# Mutating a minibinder against a bacterial YdhG-like protein

The target, a bacterial YdhG-like domain-containing protein: MSLTTVDQYLETCPQERLPILNQVRQTIKEALPDAEECIKYGIPTYYQQQNLVHFSNAKTHLGFYPTPEGIIHFAKQFSPYKTSKGAVQFPFNQEIPYDLIREVSLWRLTEVKKGL

The starting 88-residue minibinder: MSAEEARRELERLINRLQNEPLSLEERKEIFSEAYDAAEALVEGGKHDVIAEYRDELLDVAEPEPDDDEELIVEKINVSSIVQKYGRQ

Predicted complex (target, then binder):
Amino acid sequence: MSLTTVDQYLETCPQERLPILNQVRQTIKEALPDAEECIKYGIPTYYQQQNLVHFSNAKTHLGFYPTPEGIIHFAKQFSPYKTSKGAVQFPFNQEIPYDLIREVSLWRLTEVKKGL
Amino acid sequence: MSAEEARRELERLINRLQNEPLSLEERKEIFSEAYDAAEALVEGGKHDVIAEYRDELLDVAEPEPDDDEELIVEKINVSSIVQKYGRQ
Repeated sequence: MSLTTVDQYLETCPQERLPILNQVRQTIKEALPDAEECIKYGIPTYYQQQNLVHFSNAKTHLGFYPTPEGIIHFAKQFSPYKTSKGAVQFPFNQEIPYDLIREVSLWRLTEVKKGL
Repeated sequence: MSAEEARRELERLINRLQNEPLSLEERKEIFSEAYDAAEALVEGGKHDVIAEYRDELLDVAEPEPDDDEELIVEKINVSSIVQKYGRQ
């Protein structure tokens, strides 16, 4: 069965992980009320004119993918976390920074709207 | 890197992705290089070159079953710059 919805993606995740993943999902949906929630690259994706953000359930961390521009723009706020060119890792053994996720998600939409 | 160099690099990298038997690690490196070339074109004001290769870049960036998390990130990065600057 191919994954086509975020509900289906979450069904594949361990039950004990669901409270965190549902809170991440809701945080992003609240920040991006008009974005399409879908699956791209096998992971939850939020699309409005462009892909805005993605997240993933990795073994020990939440993967968050705000684009390379997002990693650069929020470099100070991401400094406690492991980052790469287009991804940041939020370890599950620490508190997930929901307010930061909200802020980054809103910023992505603002940037996409500027480029129209 | 000049815009002309970046155009040739993108074409070369796309050709490699389409035609060569590449390892997972080689693919990660190539997508990272493709992003850097696209970024150089953006910095040089050459969005039309990105638009020219839009369909080819999005096609090679399609996810595959053996992609690991790192390769997925690299494909997402390339797709993001193409989506932002590769429109006609």

The target's site combines a strand surface (H54, H61, Y65), loops (Y41, Q50, N51, T67, K85) and a helix (P68, E69). The binder meets it mainly with helices 2 and 4. Below, residues belong to the binder unless marked as the target's.

All structures and effects on binding are computed, not measured. Each mutant is built on, and compared with, the best design so far, called the template.

## I30A+L58F

What happens with a smaller side chain in helix 2 and an aromatic one in helix 3?

Result: The pair is predicted to strengthen binding and becomes the template. Neither position steadily touches the target, before or after, so contacts don't explain the gain.

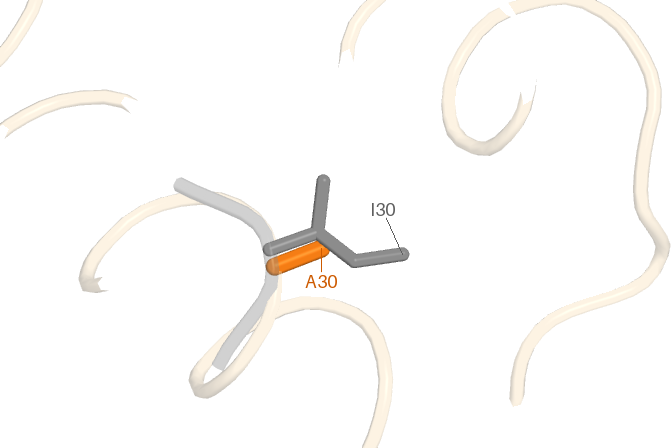
I30A, with no target residue close enough to draw; close-ups show old side chains gray, new ones orange and target residues blue. The close-ups each come from a single predicted structure, whose polar contacts are dashed; the text goes by what most predictions agree on, which may be fewer bonds.

## S32E+I72V

How do a new acid in helix 2 and a shorter side chain in helix 4 fare?

Result: Affinity is expected to fall. S32 hydrogen-bonds to target K85, whereas glutamate, despite its complementary charge, only grazes it. Position 72 makes marginal contact either way, so the lost bonds are the likelier cause.

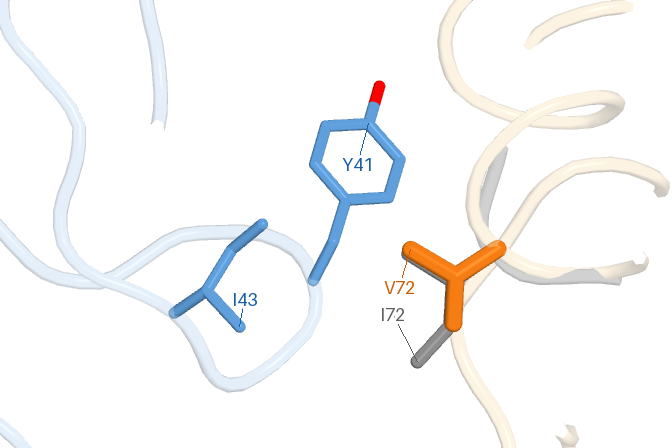
I72V with target Y41 and I43.

## E29A+D55R+L57Y+P63A

What about changing a loop proline and three helix positions?

Result: Predicted binding weakens sharply, with no reliable placement on the target. Only P63 had steady contact, against target Y41, but the other mutations could matter through the fold.

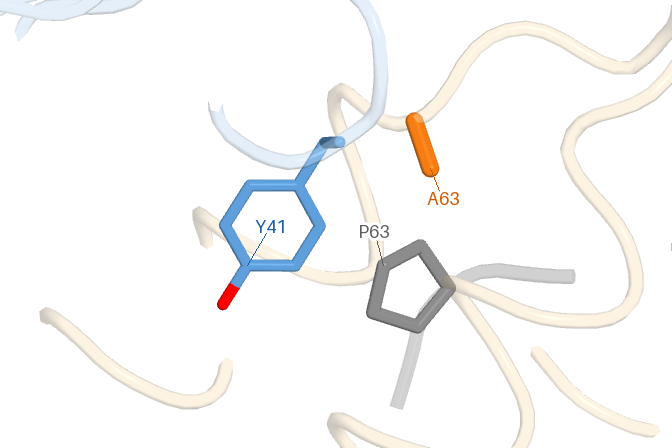
P63A, overlaid on the earlier design's pose, with target Y41.

## Y35Q+A61G

What follows from glutamine in helix 2 and glycine in helix 3?

Result: Expected affinity drops steeply. Y35 rests against target P68 and K85; glutamine keeps only K85. An S32 hydrogen bond also goes, despite new contacts elsewhere. The ring may suit proline's nonpolar surface, though glycine could also loosen helix 3.

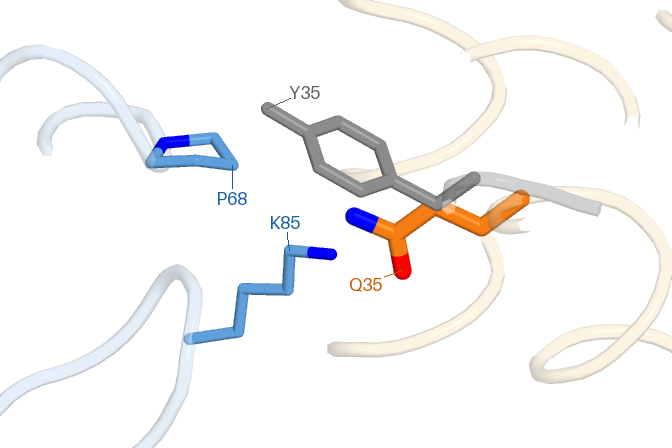
Y35Q with target P68 and K85.

## E69Q+V73Y+Q83G+Y85R

How does helix 4 respond to four mutations?

Result: They are predicted to weaken binding greatly, leaving the pose uncertain. E69 had hydrogen-bonded to target H61 and Y65, and Q83 to target N51's backbone. V73 lay against target Y65 and A87, where tyrosine may not fit.

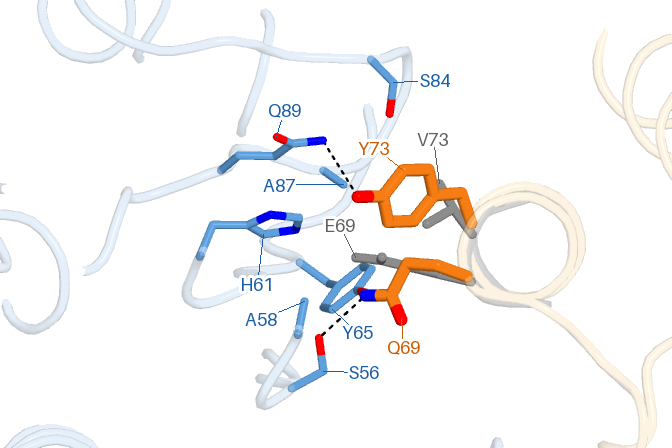
V73Y and E69Q with target residues including H61, Y65 and A87.

## D48E+I76A

What if a helix 3 acid grows while a helix 4 isoleucine shrinks?

Result: The mutant is expected to reduce affinity substantially. I76 spans three target rings, Y41, H54 and Y65, while alanine reaches only Y41. Position 48 has no steady contact, pointing to lost hydrophobic packing.

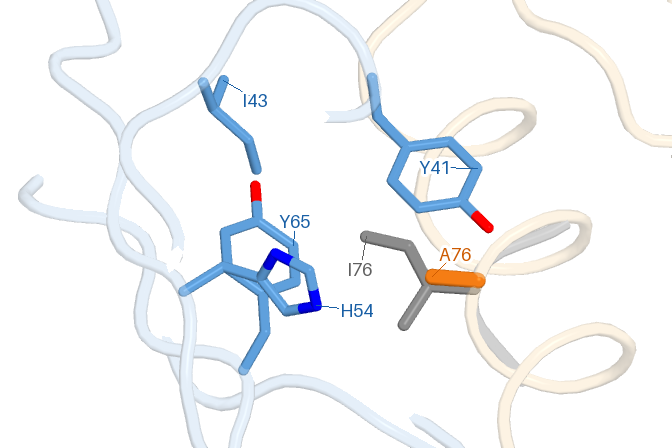
I76A with target Y41, I43, H54 and Y65.

## E29A+K75R+S79D+Q83E

What do an arginine and two acids in helix 4 do alongside E29A?

Result: This set is predicted to strengthen binding, and all four carry forward. R75 lies against target Y41, which lysine only brushed; arginine's flat, charged tip suits aromatic rings. D79 keeps the hydrogen bond to target Y41, E83 keeps that to target N51's backbone, and A29 makes no steady contact. Individual contributions remain unknown.

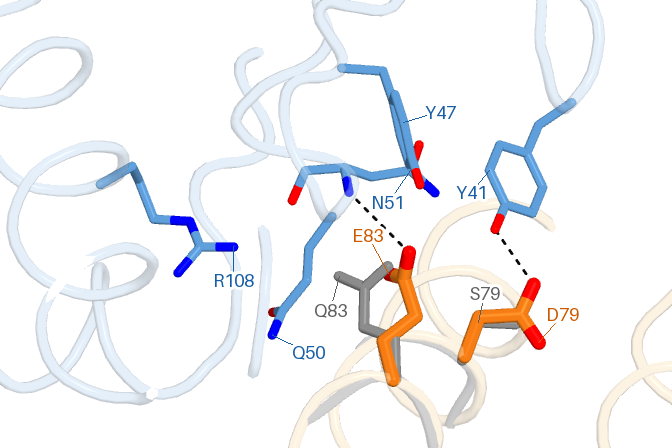
Q83E and S79D with target residues including Y41, Q50 and N51.

## K84Q+Y85R

What about moving a positive charge one position along helix 4?

Result: Modelled binding becomes much weaker. K84's salt bridge to target E69 gives way to a neutral hydrogen bond, and R85 finds no steady partner where tyrosine grazed that acid. S32 also loses a bond to target K85.

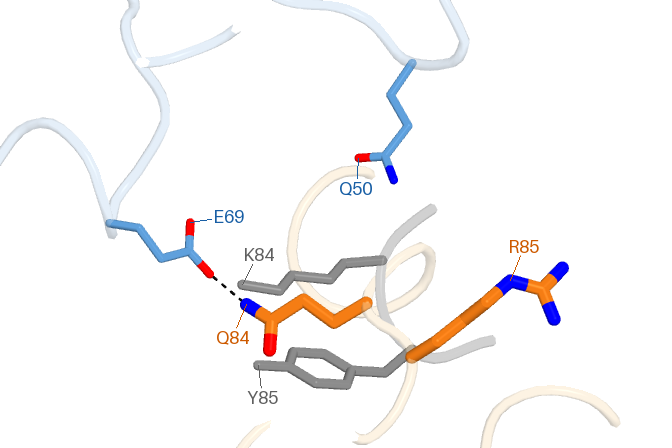
K84Q and Y85R with target Q50 and E69.

## Y35E+N77L+D79E+K84I

How does changing four contact residues across both helices play out?

Result: Expected affinity falls heavily, and no dependable pose emerges. Y35 and N77 had touched target P68, D79 had bonded to target Y41, and K84 had paired with target E69. Isoleucine cannot form that salt bridge, but no single cause stands out.

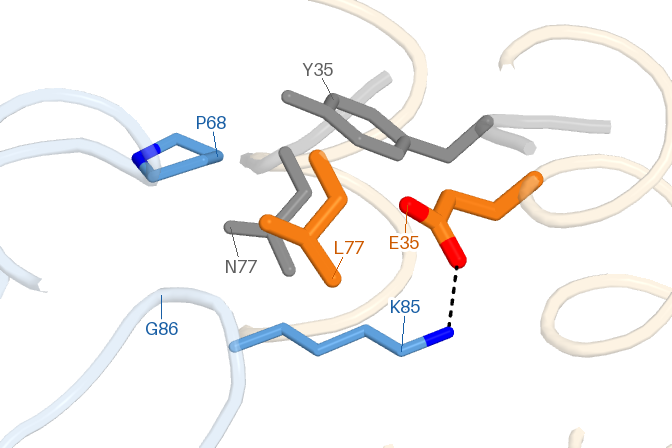
N77L and Y35E with target P68, K85 and G86.

## N77L+D79A

What if two polar residues in helix 4 turn nonpolar?

Result: This is predicted to weaken binding markedly. Leucine touches target K85 as well as P68, but alanine cannot hydrogen-bond to target Y41. Contacts with target T67 and G86 also fade, as does an S32 bond, suggesting a shifted fit.

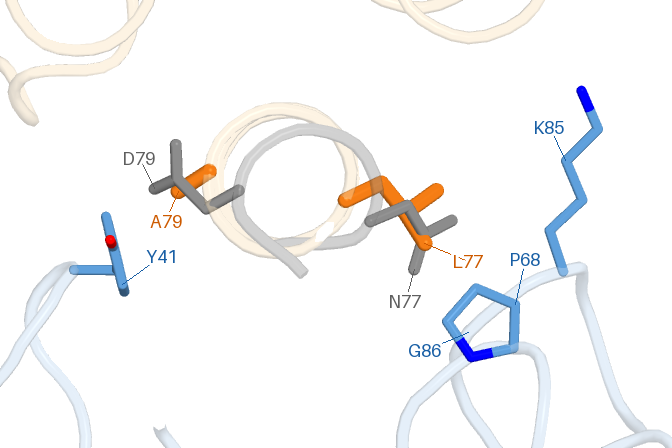
N77L and D79A with target Y41, P68, K85 and G86.

## R75G+S80V

How do glycine and valine fare within helix 4?

Result: A large loss of affinity is expected. Glycine gives up R75's contact with target Y41, and S32 loses a bond. Valine keeps serine's contact with target T67 and adds P68. Both new residues are relatively poor helix formers, which may contribute.

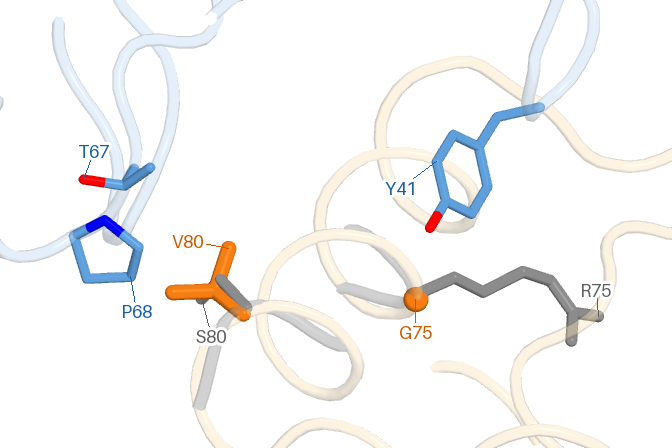
S80V and R75G with target Y41, T67 and P68.

## K84Q+Y85Q

What about two glutamines near the end of helix 4?

Result: Predicted binding is far weaker. Q84 merely skims target Q50 and E69, and Q85 has no steady contact. Both K84Q mutants lose the salt bridge, but both also remove Y85, so the effects are inseparable.

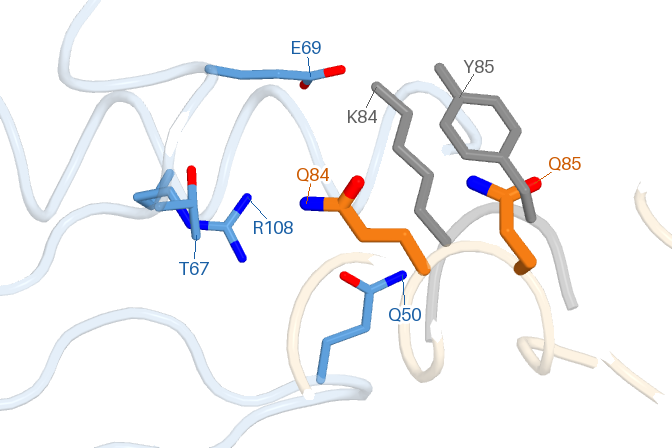
K84Q and Y85Q with target Q50, T67, E69 and R108.

## E11K+V73A

What comes of a charge reversal in helix 1 and a smaller residue in helix 4?

Result: The pair is expected to enhance affinity and becomes the template. Alanine keeps valine's contact with target Y65 but releases G86 and A87, while the binder's E69 loses its bond to target Y65. Position 11 has no steady contact. These losses don't explain the gain, though alanine may favor the helix.

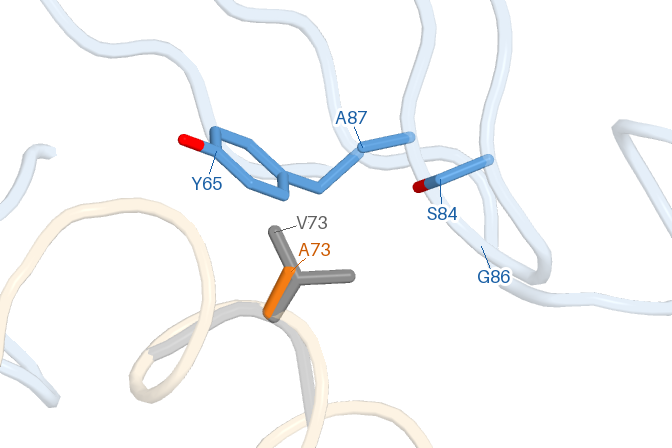
V73A with target Y65, S84, G86 and A87.

## E69D+I76W

What do a shorter acid and a larger hydrophobe do in helix 4?

Result: They are predicted to weaken binding severely, with no trustworthy pose. Aspartate may fall short of E69's partner, target H61, and tryptophan may crowd the three rings around I76.

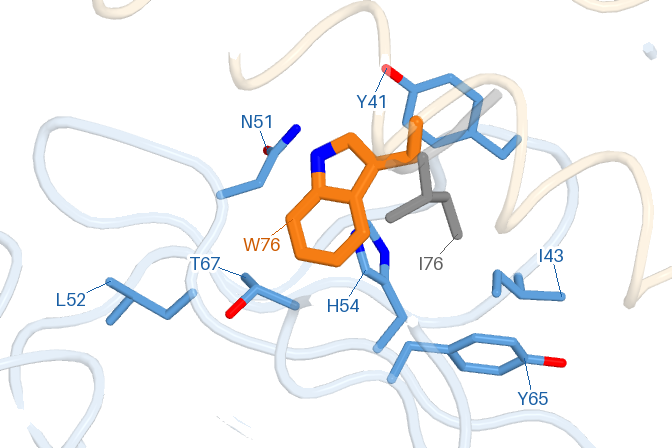
I76W with target residues including Y41, H54 and Y65.

## E69R+E83P

What if two helix 4 glutamates become arginine and proline?

Result: Expected affinity is much lower. R69 loses the hydrogen bond and packing with target H61. P83 still touches target Q50 but loses the bond to target N51's backbone, and proline may distort the helix.

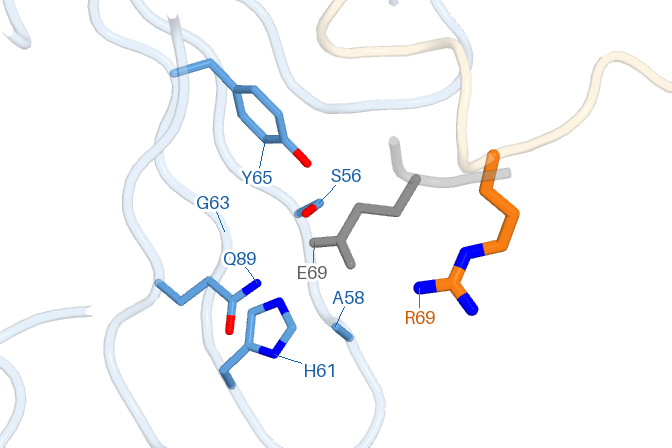
E69R with target residues including H61, Y65 and Q89.

## S32G+N77D+D79A+K84R

How do two smaller residues combine with two similar-sized swaps?

Result: Modelled binding weakens considerably. D77 still touches target P68, and R84 preserves the salt bridge to target E69. However, G32 and A79 lose their hydrogen bonds to target K85 and Y41, plausibly the main cost. A73 also leaves target Y65.

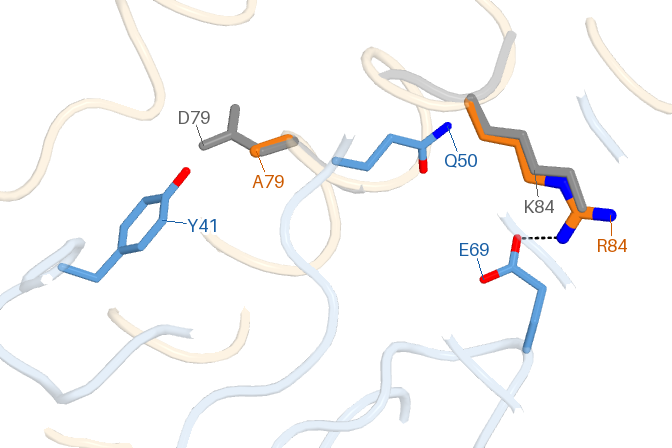
K84R and D79A with target Y41, Q50 and E69.

## K46E+A73E+I76Q+E83Q

What about a loop charge reversal and three polar substitutions in helix 4?

Result: This set is expected to reduce affinity greatly. E73 gains hydrogen bonds to target S84 and the backbone of target K85, G86 and A87, while Q76 gains one to target H54. Q83 keeps its contacts, E46 has no steady ones, and S32 loses its backbone bond. Stripping water from the new polar groups may cost more than their bonds return.

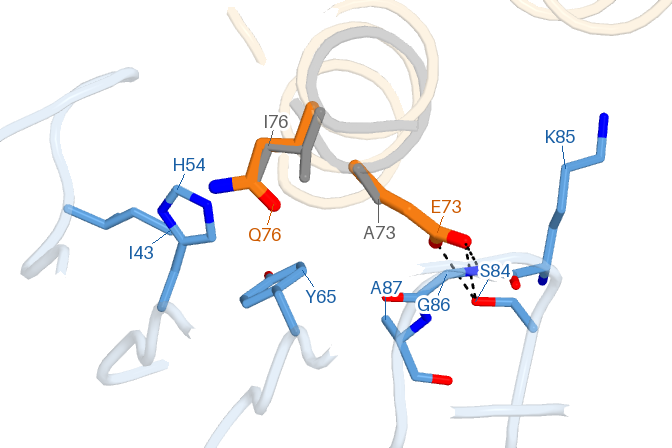
I76Q and A73E with target residues including H54, Y65 and S84.

## D36E+I76V

What does adding one carbon in helix 2 and removing one in helix 4 do?

Result: The pair is predicted to weaken binding strongly. E36 loses aspartate's salt bridge to target K85, and S32's bonds to that lysine vanish too. Valine retains target Y41 and H54 but misses Y65. Length seems to matter, though either mutation could dominate.

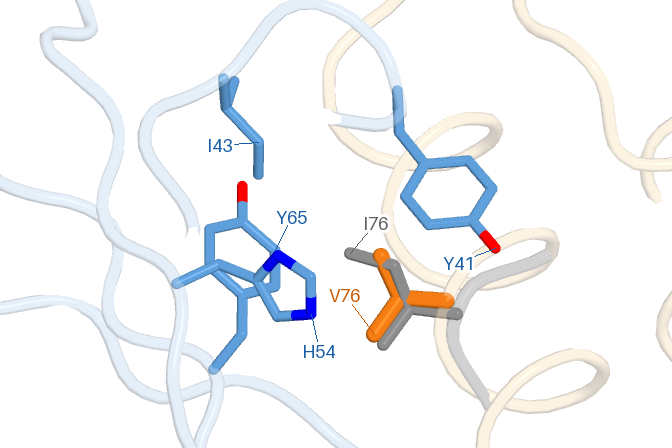
I76V with target Y41, I43, H54 and Y65.

## The final design

The best design carries E11K+E29A+I30A+L58F+V73A+K75R+S79D+Q83E. Its modelled interface is confident, and it is predicted to bind far more strongly than the starting design.

Its sequence: MSAEEARRELKRLINRLQNEPLSLEERKAAFSEAYDAAEALVEGGKHDVIAEYRDELFDVAEPEPDDDEELIAERINVDSIVEKYGRQ

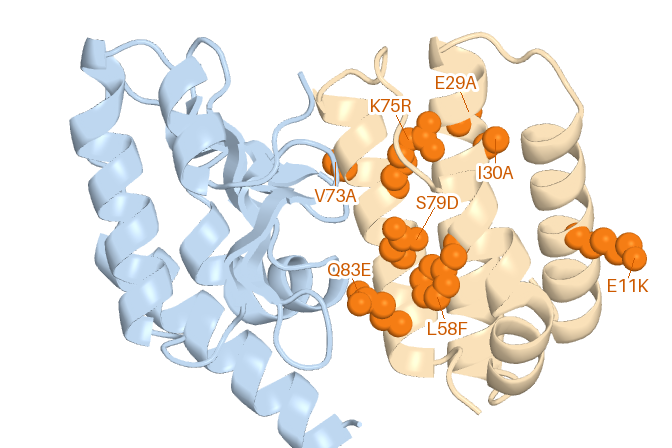
The final complex, with the target pale blue, the binder pale orange and side chains that differ from the start as orange spheres.

## What this target wants

Every mutant combines mutations, so preferences at single positions are inferences.

On helix 4, the predictions favor a medium-sized hydrophobe, I76, against target Y41, H54 and Y65, with small A73 nearby. Target Y41 also takes packing from R75 and loop residue P63, plus a hydrogen bond from D79. Polar partners line the rest: E69 for target H61, E83 for target N51's backbone, N77 and S80 against target P68 and T67, and positive K84 with Y85 for target E69.

On helix 2, they favor short polar S32 and acidic D36 around target K85, with Y35's ring against target P68.

They disfavor mutants that resize I76 or make it polar, lengthen the partners of target K85, remove the hydrogen bonds at 69 or 79, or put glycine or proline into the helices. More contacts alone do not ensure stronger predicted binding.